Editing an antibody Fv against a dinitrogenase iron-molybdenum cofactor protein

The starting design is an antibody Fv that rests against helices and neighboring loops of a dinitrogenase iron-molybdenum cofactor protein from Actinomycetaceae, possibly a single domain of it. All structures and effects described here come from computation, not from experiment. Residues are numbered sequentially along each chain.

Target: MKLAIPVTPDGAVDHRWGRAHNVAVVDIADDDTVSSWDVHEVSWDELHDSGTHGAHHARIVRWLRENAVEAVIVNHCGQGMVNTMQKMGLLIVWDADGDAAVCVDAAVPRIREALQGDVAAG

Starting design: VH: EVQLVESGGGVVQPGGSLRLSCVASGFTFSDYDMNWVRQAPGKGLEWVAFVSYDGNLKYYAESVRGRFTISRDDSKNTVFLQMDSLRPEDTAIYYCAKLLFEYEDDILINYLDHWGQGTLVTVSS VL: QSALTQPASVSGSPGQSITISCTGTTSDILGFVPMSWYQQHPGKAPKAIIFDNSKRPSGISNRFSGSKFGNTASLTISGLQAEDEADYYCAAVWRPGRLLFGGGTKVTVL

Predicted structure:
């Protein structure tokens, strides 16, 4: 299971999603342990203002698909991106703050529980 | 013209193995995720397996996980389904299907736009 | 059982409109993801007729229309014709790379 979380250079949660500079792709093994932590320099803070909102959303959608992201862990996120990620079938974990690794560890049980209520478990 | 042609179906005993193939033409195969969907006699459609366009991501229905393996060979425009430890409940027509995934102007396109004719797998003693 | 629940059958007379429901039963994800619909004639492969809840692929008659409200999607066939007699499946990509089908609805033209 792959999660995305925007991060600062100090390993904290970046409060911005659409303007994040770095986003970690975190791979969660079947036993709920972190098997990889790969920080991508996406530079969305620089790219956000270089075109339309639609072009920027398309960039983020392609990145999420290419990295097989199934859930995102954010502090907050603009409603346009929320709508798009939900249509992709992504889970969104809100109000993440502080140490990013701690936020991931806390989010995993919540994500697993939400997916247990899904159609494959029924 | 998009075409998907499945082959490799047949009759096998429980515990046996089969390998299905799906040869694609009429589109850039390496750009698209591919799926297997099955239909037991007189029953509905059941999604079976997924492989991403680059081959790096593979997902399976819980009913086949650990027994079936999806793969692709882009040099042959072919997707495969290796089916091991076959059970009578695996008896079905197996369809290959192309996923159309596009995002433009805040519109997400995400559905199976082309299907093959299917290949029959029968698992009986 | 599928978590996308469809009626087993629906029937109508030629020229009438019929509606097939598809209701998600388990998660908020099904409320947000777009629904697609597939038509299958006996002995034939399925064919996509609706995507993104309400859009038609090229070549699909405007007699087919779709909608979605909350966890319930609907397929409407107006001006029912004998050739519409088929099985109809709703489906969603409810997680990245994972697809779910409804149980299917047999449409009979009387």
């Amino acid at each position: 299971m792959k999660l995305a979380i925007p991060v600062t250079p100090d390993g904290a949660v970046d409060h911005r999603w659409g303007r994040a500079h770095n986003v970690a792709v975190v791979d969660i093994a079947d036993d709920d342990t972190v098997s990889s932590w790969d920080v991508h320099e996406v530079s969305w803070d620089e790219l956000h203002d270089s075109g339309t909102h639609g072009a920027h959303h398309a960039r983020i959608v392609r990145w999420l698909r290419e990295n097989a992201v199934e859930a995102v862990i954010v502090n907050h996120c603009g409603q346009g991106m929320v709508n798009t990620m939900q249509k992709m079938g992504l889970l969104i974990v809100w109000d993440a703050d502080g140490d990013a690794a701690v936020c991931v560890d806390a989010a995993v049980p919540r994500i697993r529980e939400a997916l247990q209520g899904d159609v494959a478990a029924g | 013209e998009v075409q998907l042609v499945e082959s490799g179906g047949g009759v096998v005993q429980p515990g046996g193995s089969l390998r299905l193939s799906c040869v694609a033409s009429g589109f850039t195969f390496s750009d698209y995720d591919m799926n297997w969907v099955r239909q037991a006699p007189g029953k509905g459609l059941e999604w079976v397996a997924f492989v991403s366009y680059d081959g790096n991501l593979k997902y399976y229905a819980e009913s086949v996980r650990g027994r079936f393996t999806i793969s692709r060979d882009d040099s042959k425009n072919t997707v495969f389904l290796q089916m091991d430890s076959l059970r009578p409940e695996d008896t079905a027509i197996y369809y290959c299907a192309k996923l159309l995934f596009e995002y433009e102007d805040d519109i997400l396109i995400n559905y199976l736009d082309h299907w093959g004719q299917g290949t029959l797998v029968t698992v009986s003693s | 059982q599928s978590a996308l629940t469809q009626p087993a059958s629906v029937s109508g007379s030629p020229g009438q409109s019929i509606t097939i429901s598809c209701t998600g039963t388990t998660s908020d994800i099904l409320g947000f993801v777009p629904m697609s619909w597939y038509q299958q004639h006996p002995g034939k492969a399925p064919k996509a007729i609706i995507f993104d809840n309400s859009k038609r692929p090229s070549g699909i008659s405007n007699r087919f229309s779709g909608s979605k409200f909350g966890n319930t999607a609907s397929l409407t066939i107006s001006g029912l014709q004998a050739e519409d007699e088929a099985d109809y499946y709703c489906a969603a990509v409810w997680r990245p790379g994972r697809l779910l089908f409804g149980g299917g609805t047999k449409v009979t033209v009387l």

In CDR-H3, heavy-chain F101 and Y103 cover the target helix bearing H57, A58, V61 and R65, while heavy-chain L108 meets target K87 and M88. CDR-L1 reaches target Q86, K87 and L91, and CDR-L3 lies against target L90 and the C-terminal tail. Salt bridges join heavy-chain D33 to target R65, and light-chain R95 and R98 to target E70. Each round edits the parent sequence, meaning the best design so far.

In round 1, light-chain R98->I is predicted to be strongly deleterious. The arginine pairs with target E70, which isoleucine cannot do. The edited Fv cannot be placed reliably, so blaming the lost salt bridge is an inference.

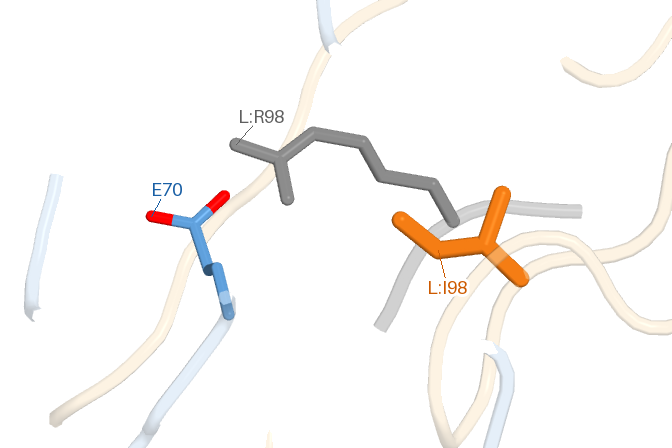
Light-chain R98->I beside target E70, with the old side chain gray, the new one orange and the target blue. Dashes in these pictures mark polar contacts in a single prediction; the discussion ignores those that don't recur across predictions.

Round 2 makes heavy-chain F101->D, and the Fv is far less likely to bind, by the model. The ring lies against target V61 and R65, and no dependable arrangement emerges without it. Aspartate could in principle pair with arginine, but it probably makes a poor cover for valine.

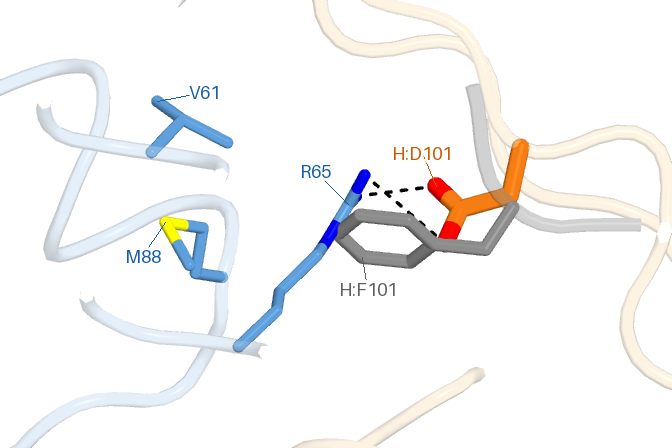
Heavy-chain F101->D with target V61, R65 and M88.

Heavy-chain F101->Q, in round 3, is predicted to be deleterious. Glutamine stays against target R65 and hydrogen-bonds to it, but leaves V61. Elsewhere, heavy-chain D106 loses its hydrogen bond to target H57, and light-chain I29 gains contact with target G89. A longer, neutral side chain seems to replace more of the ring than aspartate does, yet still not enough.

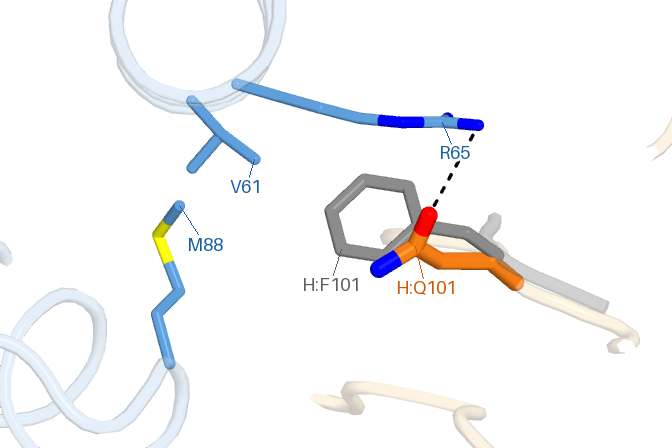
Heavy-chain F101->Q with target V61, R65 and M88.

Round 4 brings heavy-chain L108->Q, predicted to be highly deleterious. Leucine sits against target K87 and M88, whose long side chains offer nonpolar surface. An amide may suit that surface badly, though the resulting complex is too uncertain to inspect.

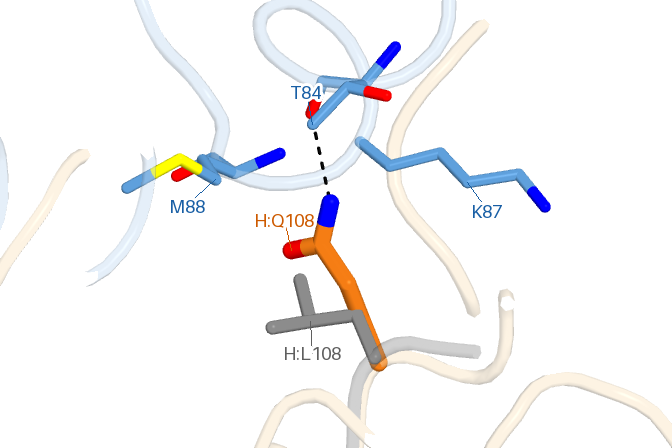
Heavy-chain L108->Q near target T84, K87 and M88.

With heavy-chain Y103->D in round 5, the model finds binding much less likely. Tyrosine spans target H57, A58, V61 and T84, whereas the aspartate variant has no trustworthy placement. A short, charged group presumably cannot cover so broad a patch.

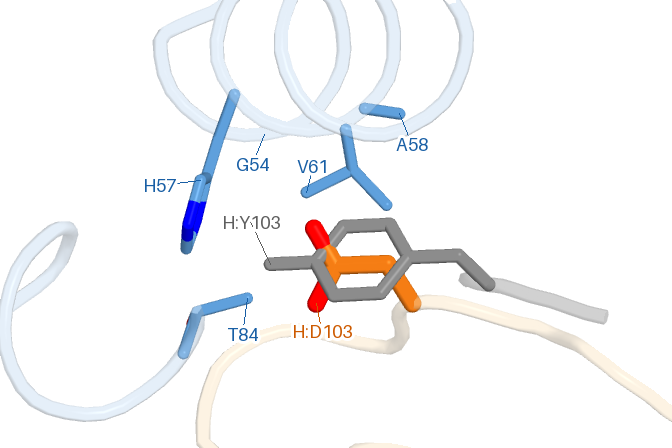
Heavy-chain Y103->D among target H57, A58, V61 and T84.

In round 6, light-chain F32->L is predicted to be neutral. Leucine leans on target Q86 as phenylalanine does, suggesting that this contact needs no aromatic ring. The parent sequence keeps phenylalanine.

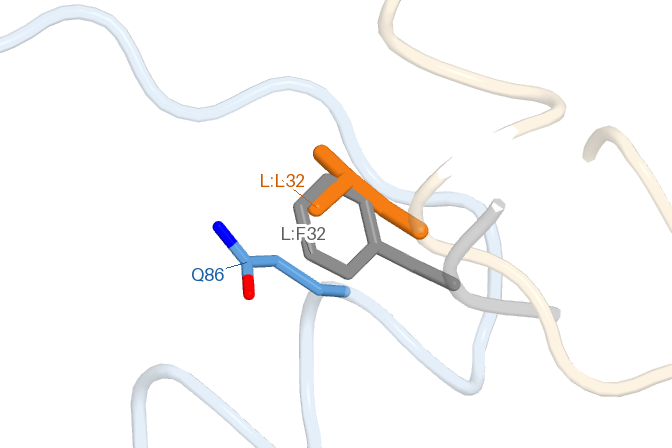
Light-chain F32->L beside target Q86.

Light-chain F32->P follows in round 7 and is predicted to be severely deleterious. What becomes of the contact with target Q86 is unclear, because the Fv no longer settles convincingly. Proline restricts the backbone and may distort CDR-L1.

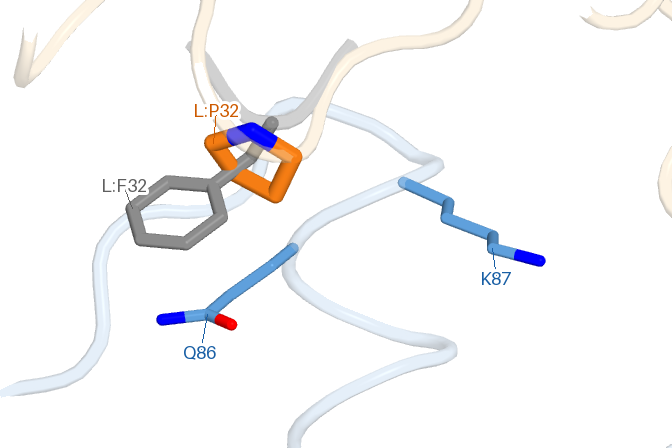
Light-chain F32->P beside target Q86 and K87.

Round 8 makes heavy-chain L57->H, and the Fv is more likely to bind, by the model. This CDR-H2 position touches target A68 before and after, so the contacts do not explain the gain. A more polar side chain may simply suit the surroundings. The edit enters the parent sequence.

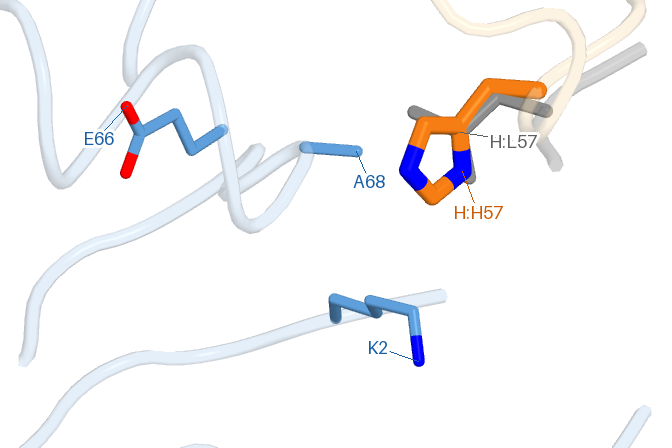
Heavy-chain L57->H near target K2, E66 and A68.

Heavy-chain Y103->I, in round 9, is predicted to be neutral. In the current parent sequence, tyrosine keeps its earlier contacts and also hydrogen-bonds to target T84. Isoleucine retains target A58 and V61 and adds R62, including a backbone hydrogen bond. Meanwhile, heavy-chain D106 takes over the contact with target H57 and the hydrogen bond to T84, which may compensate. Tyrosine stays.

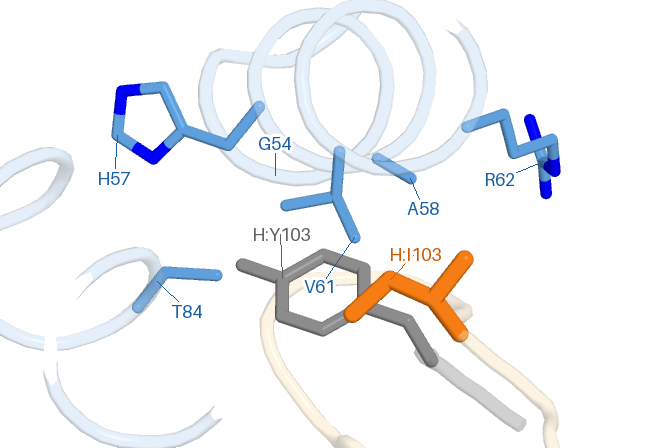
Heavy-chain Y103->I among target H57, A58, V61, R62 and T84.

In round 10, light-chain L100->F is predicted to be deleterious. This CDR-L3 leucine only grazes target V119, while phenylalanine rests against it. The added contact does not account for the decline; perhaps the larger ring crowds its own loop.

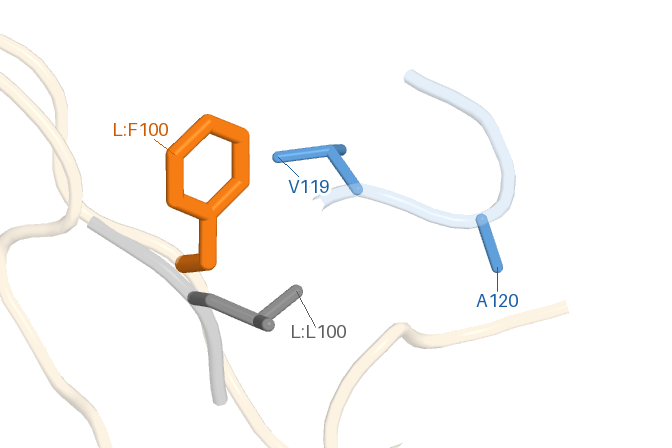
Light-chain L100->F near target V119 and A120.

Light-chain P96->V in round 11 leaves the Fv less likely to bind, by the model. Proline contacts target L90, but valine meets target A68 instead. Losing either the nonpolar contact with leucine or proline's hold on the loop could be responsible.

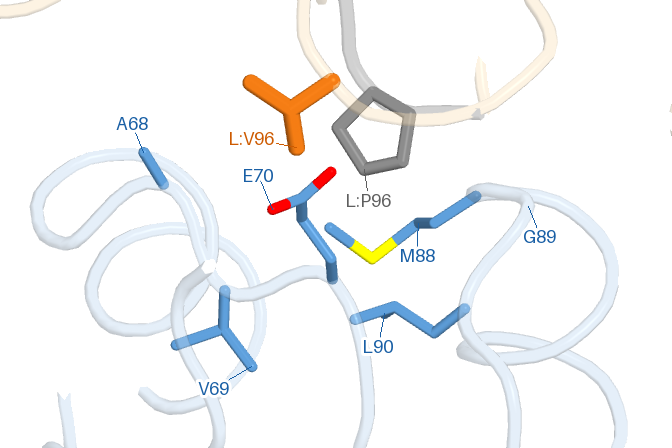
Light-chain P96->V with target A68, V69, E70 and L90.

Round 12 introduces light-chain F32->E, predicted to be deleterious. Glutamate still touches target Q86, so the contacts alone give no reason. Since leucine is tolerated here, the cost may lie in partly burying a charge.

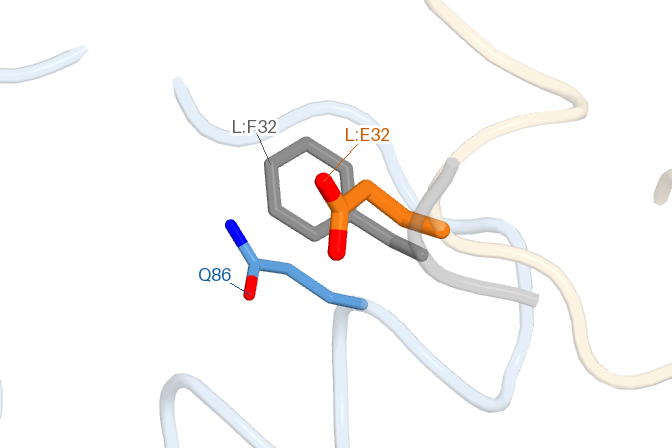
Light-chain F32->E beside target Q86.

With heavy-chain Y103->E in round 13, the model rates binding less likely. Glutamate keeps target V61 but gives up H57, A58 and T84, along with the hydrogen bond. Unlike isoleucine, it gains no contacts in return.

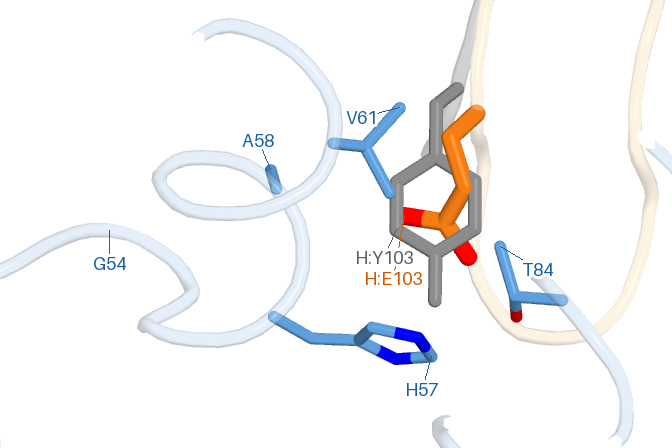
Heavy-chain Y103->E among target H57, A58, V61 and T84.

In round 14, heavy-chain Y103->N is predicted to be strongly deleterious. Of tyrosine's partners only target V61 remains, although light-chain I29 picks up target G89. Asparagine is uncharged, so the trouble at this position appears to be lost nonpolar coverage and not merely negative charge.

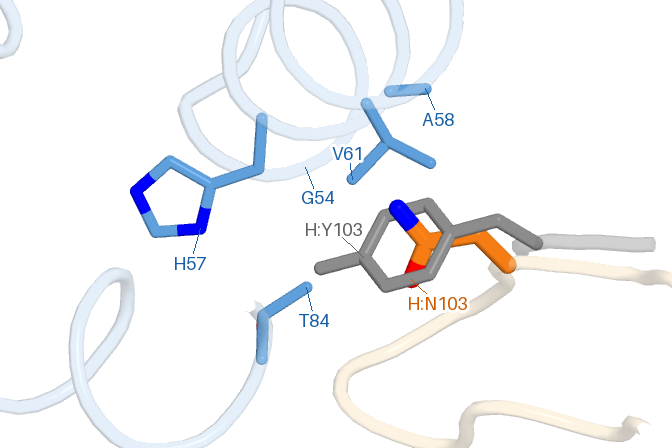
Heavy-chain Y103->N among target H57, A58, V61 and T84.

Round 15 makes light-chain W94->L, which is predicted to be deleterious. Tryptophan, initially against target V119 and A120, lies on target D118 in the current parent sequence. Leucine keeps that contact, and its backbone hydrogen-bonds to that of target G89. Its neighbors also change: light-chain R95 and R98 gain packing with target E70 and V119 respectively, while light-chain P96 trades target L90 for A68. That trade may outweigh the additions.

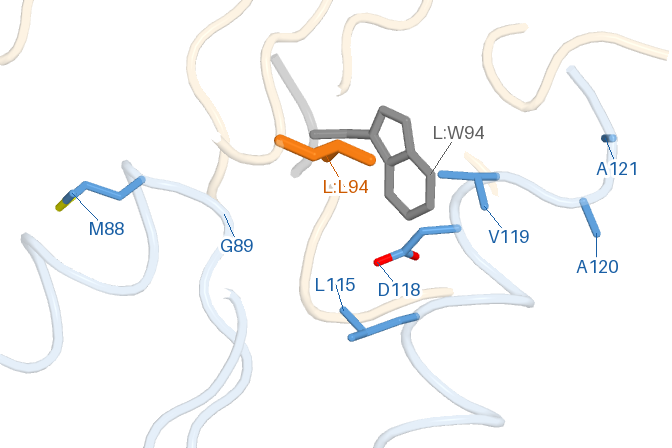
Light-chain W94->L near target G89, D118, V119 and A120.

Light-chain W94->Y, in round 16, is predicted to be beneficial. Tyrosine rests on target V119, where tryptophan meets D118. A smaller aromatic ring against nonpolar valine plausibly fits the tail better. This edit is carried into the parent sequence.

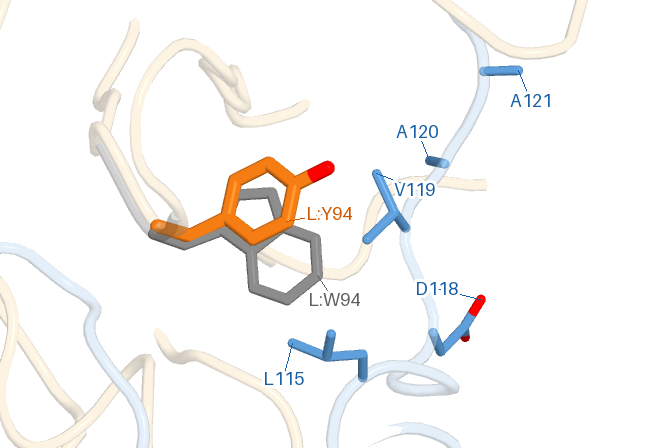
Light-chain W94->Y near target L115, D118, V119 and A120.

In round 17, light-chain P96->L makes binding less likely, by the model. Leucine leaves target L90 for A68 and V69, while light-chain I29 gains target G89 and L115. As in rounds 11 and 15, a decline accompanies the departure from target L90, suggesting that this contact, or the loop shape behind it, matters.

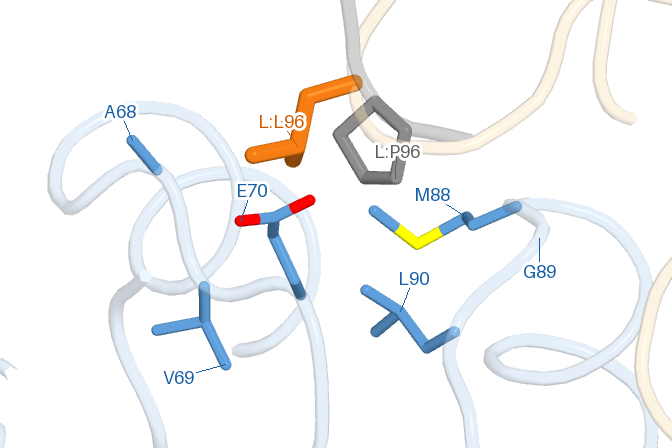
Light-chain P96->L with target A68, V69, G89 and L90.

The best design overall carries heavy-chain L57->H and light-chain W94->Y, and by the model it is far more likely to bind than the starting design.

Final design: VH: EVQLVESGGGVVQPGGSLRLSCVASGFTFSDYDMNWVRQAPGKGLEWVAFVSYDGNHKYYAESVRGRFTISRDDSKNTVFLQMDSLRPEDTAIYYCAKLLFEYEDDILINYLDHWGQGTLVTVSS VL: QSALTQPASVSGSPGQSITISCTGTTSDILGFVPMSWYQQHPGKAPKAIIFDNSKRPSGISNRFSGSKFGNTASLTISGLQAEDEADYYCAAVYRPGRLLFGGGTKVTVL

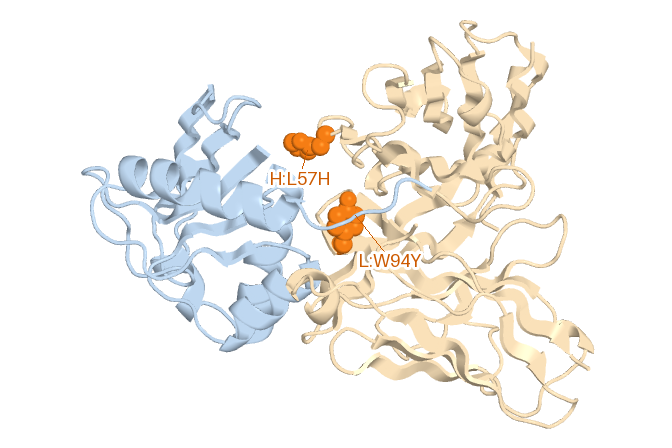
The whole final complex, with the target pale blue, the Fv pale orange, and the side chains from heavy-chain L57->H and light-chain W94->Y as orange spheres.

Against this target, the predictions favor a nonpolar CDR-H3 face: phenylalanine at heavy-chain 101 over target V61 and R65, tyrosine or isoleucine at heavy-chain 103 over target A58 and V61, and leucine at heavy-chain 108 against target K87 and M88. Salt bridges flank that face. Arginine is favored at light-chain 98, opposite target E70, while the bridges from light-chain R95 and heavy-chain D33 persist but are untested. The predictions also prefer histidine at heavy-chain 57 by target A68, tyrosine at light-chain 94 on target V119, proline at light-chain 96 on target L90, and phenylalanine or leucine at light-chain 32 on target Q86.

They argue against acids or amides on the nonpolar CDR-H3 face, proline or glutamate at light-chain 32, phenylalanine at light-chain 100, and edits that draw CDR-L3 away from target L90, even when those edits add contacts elsewhere.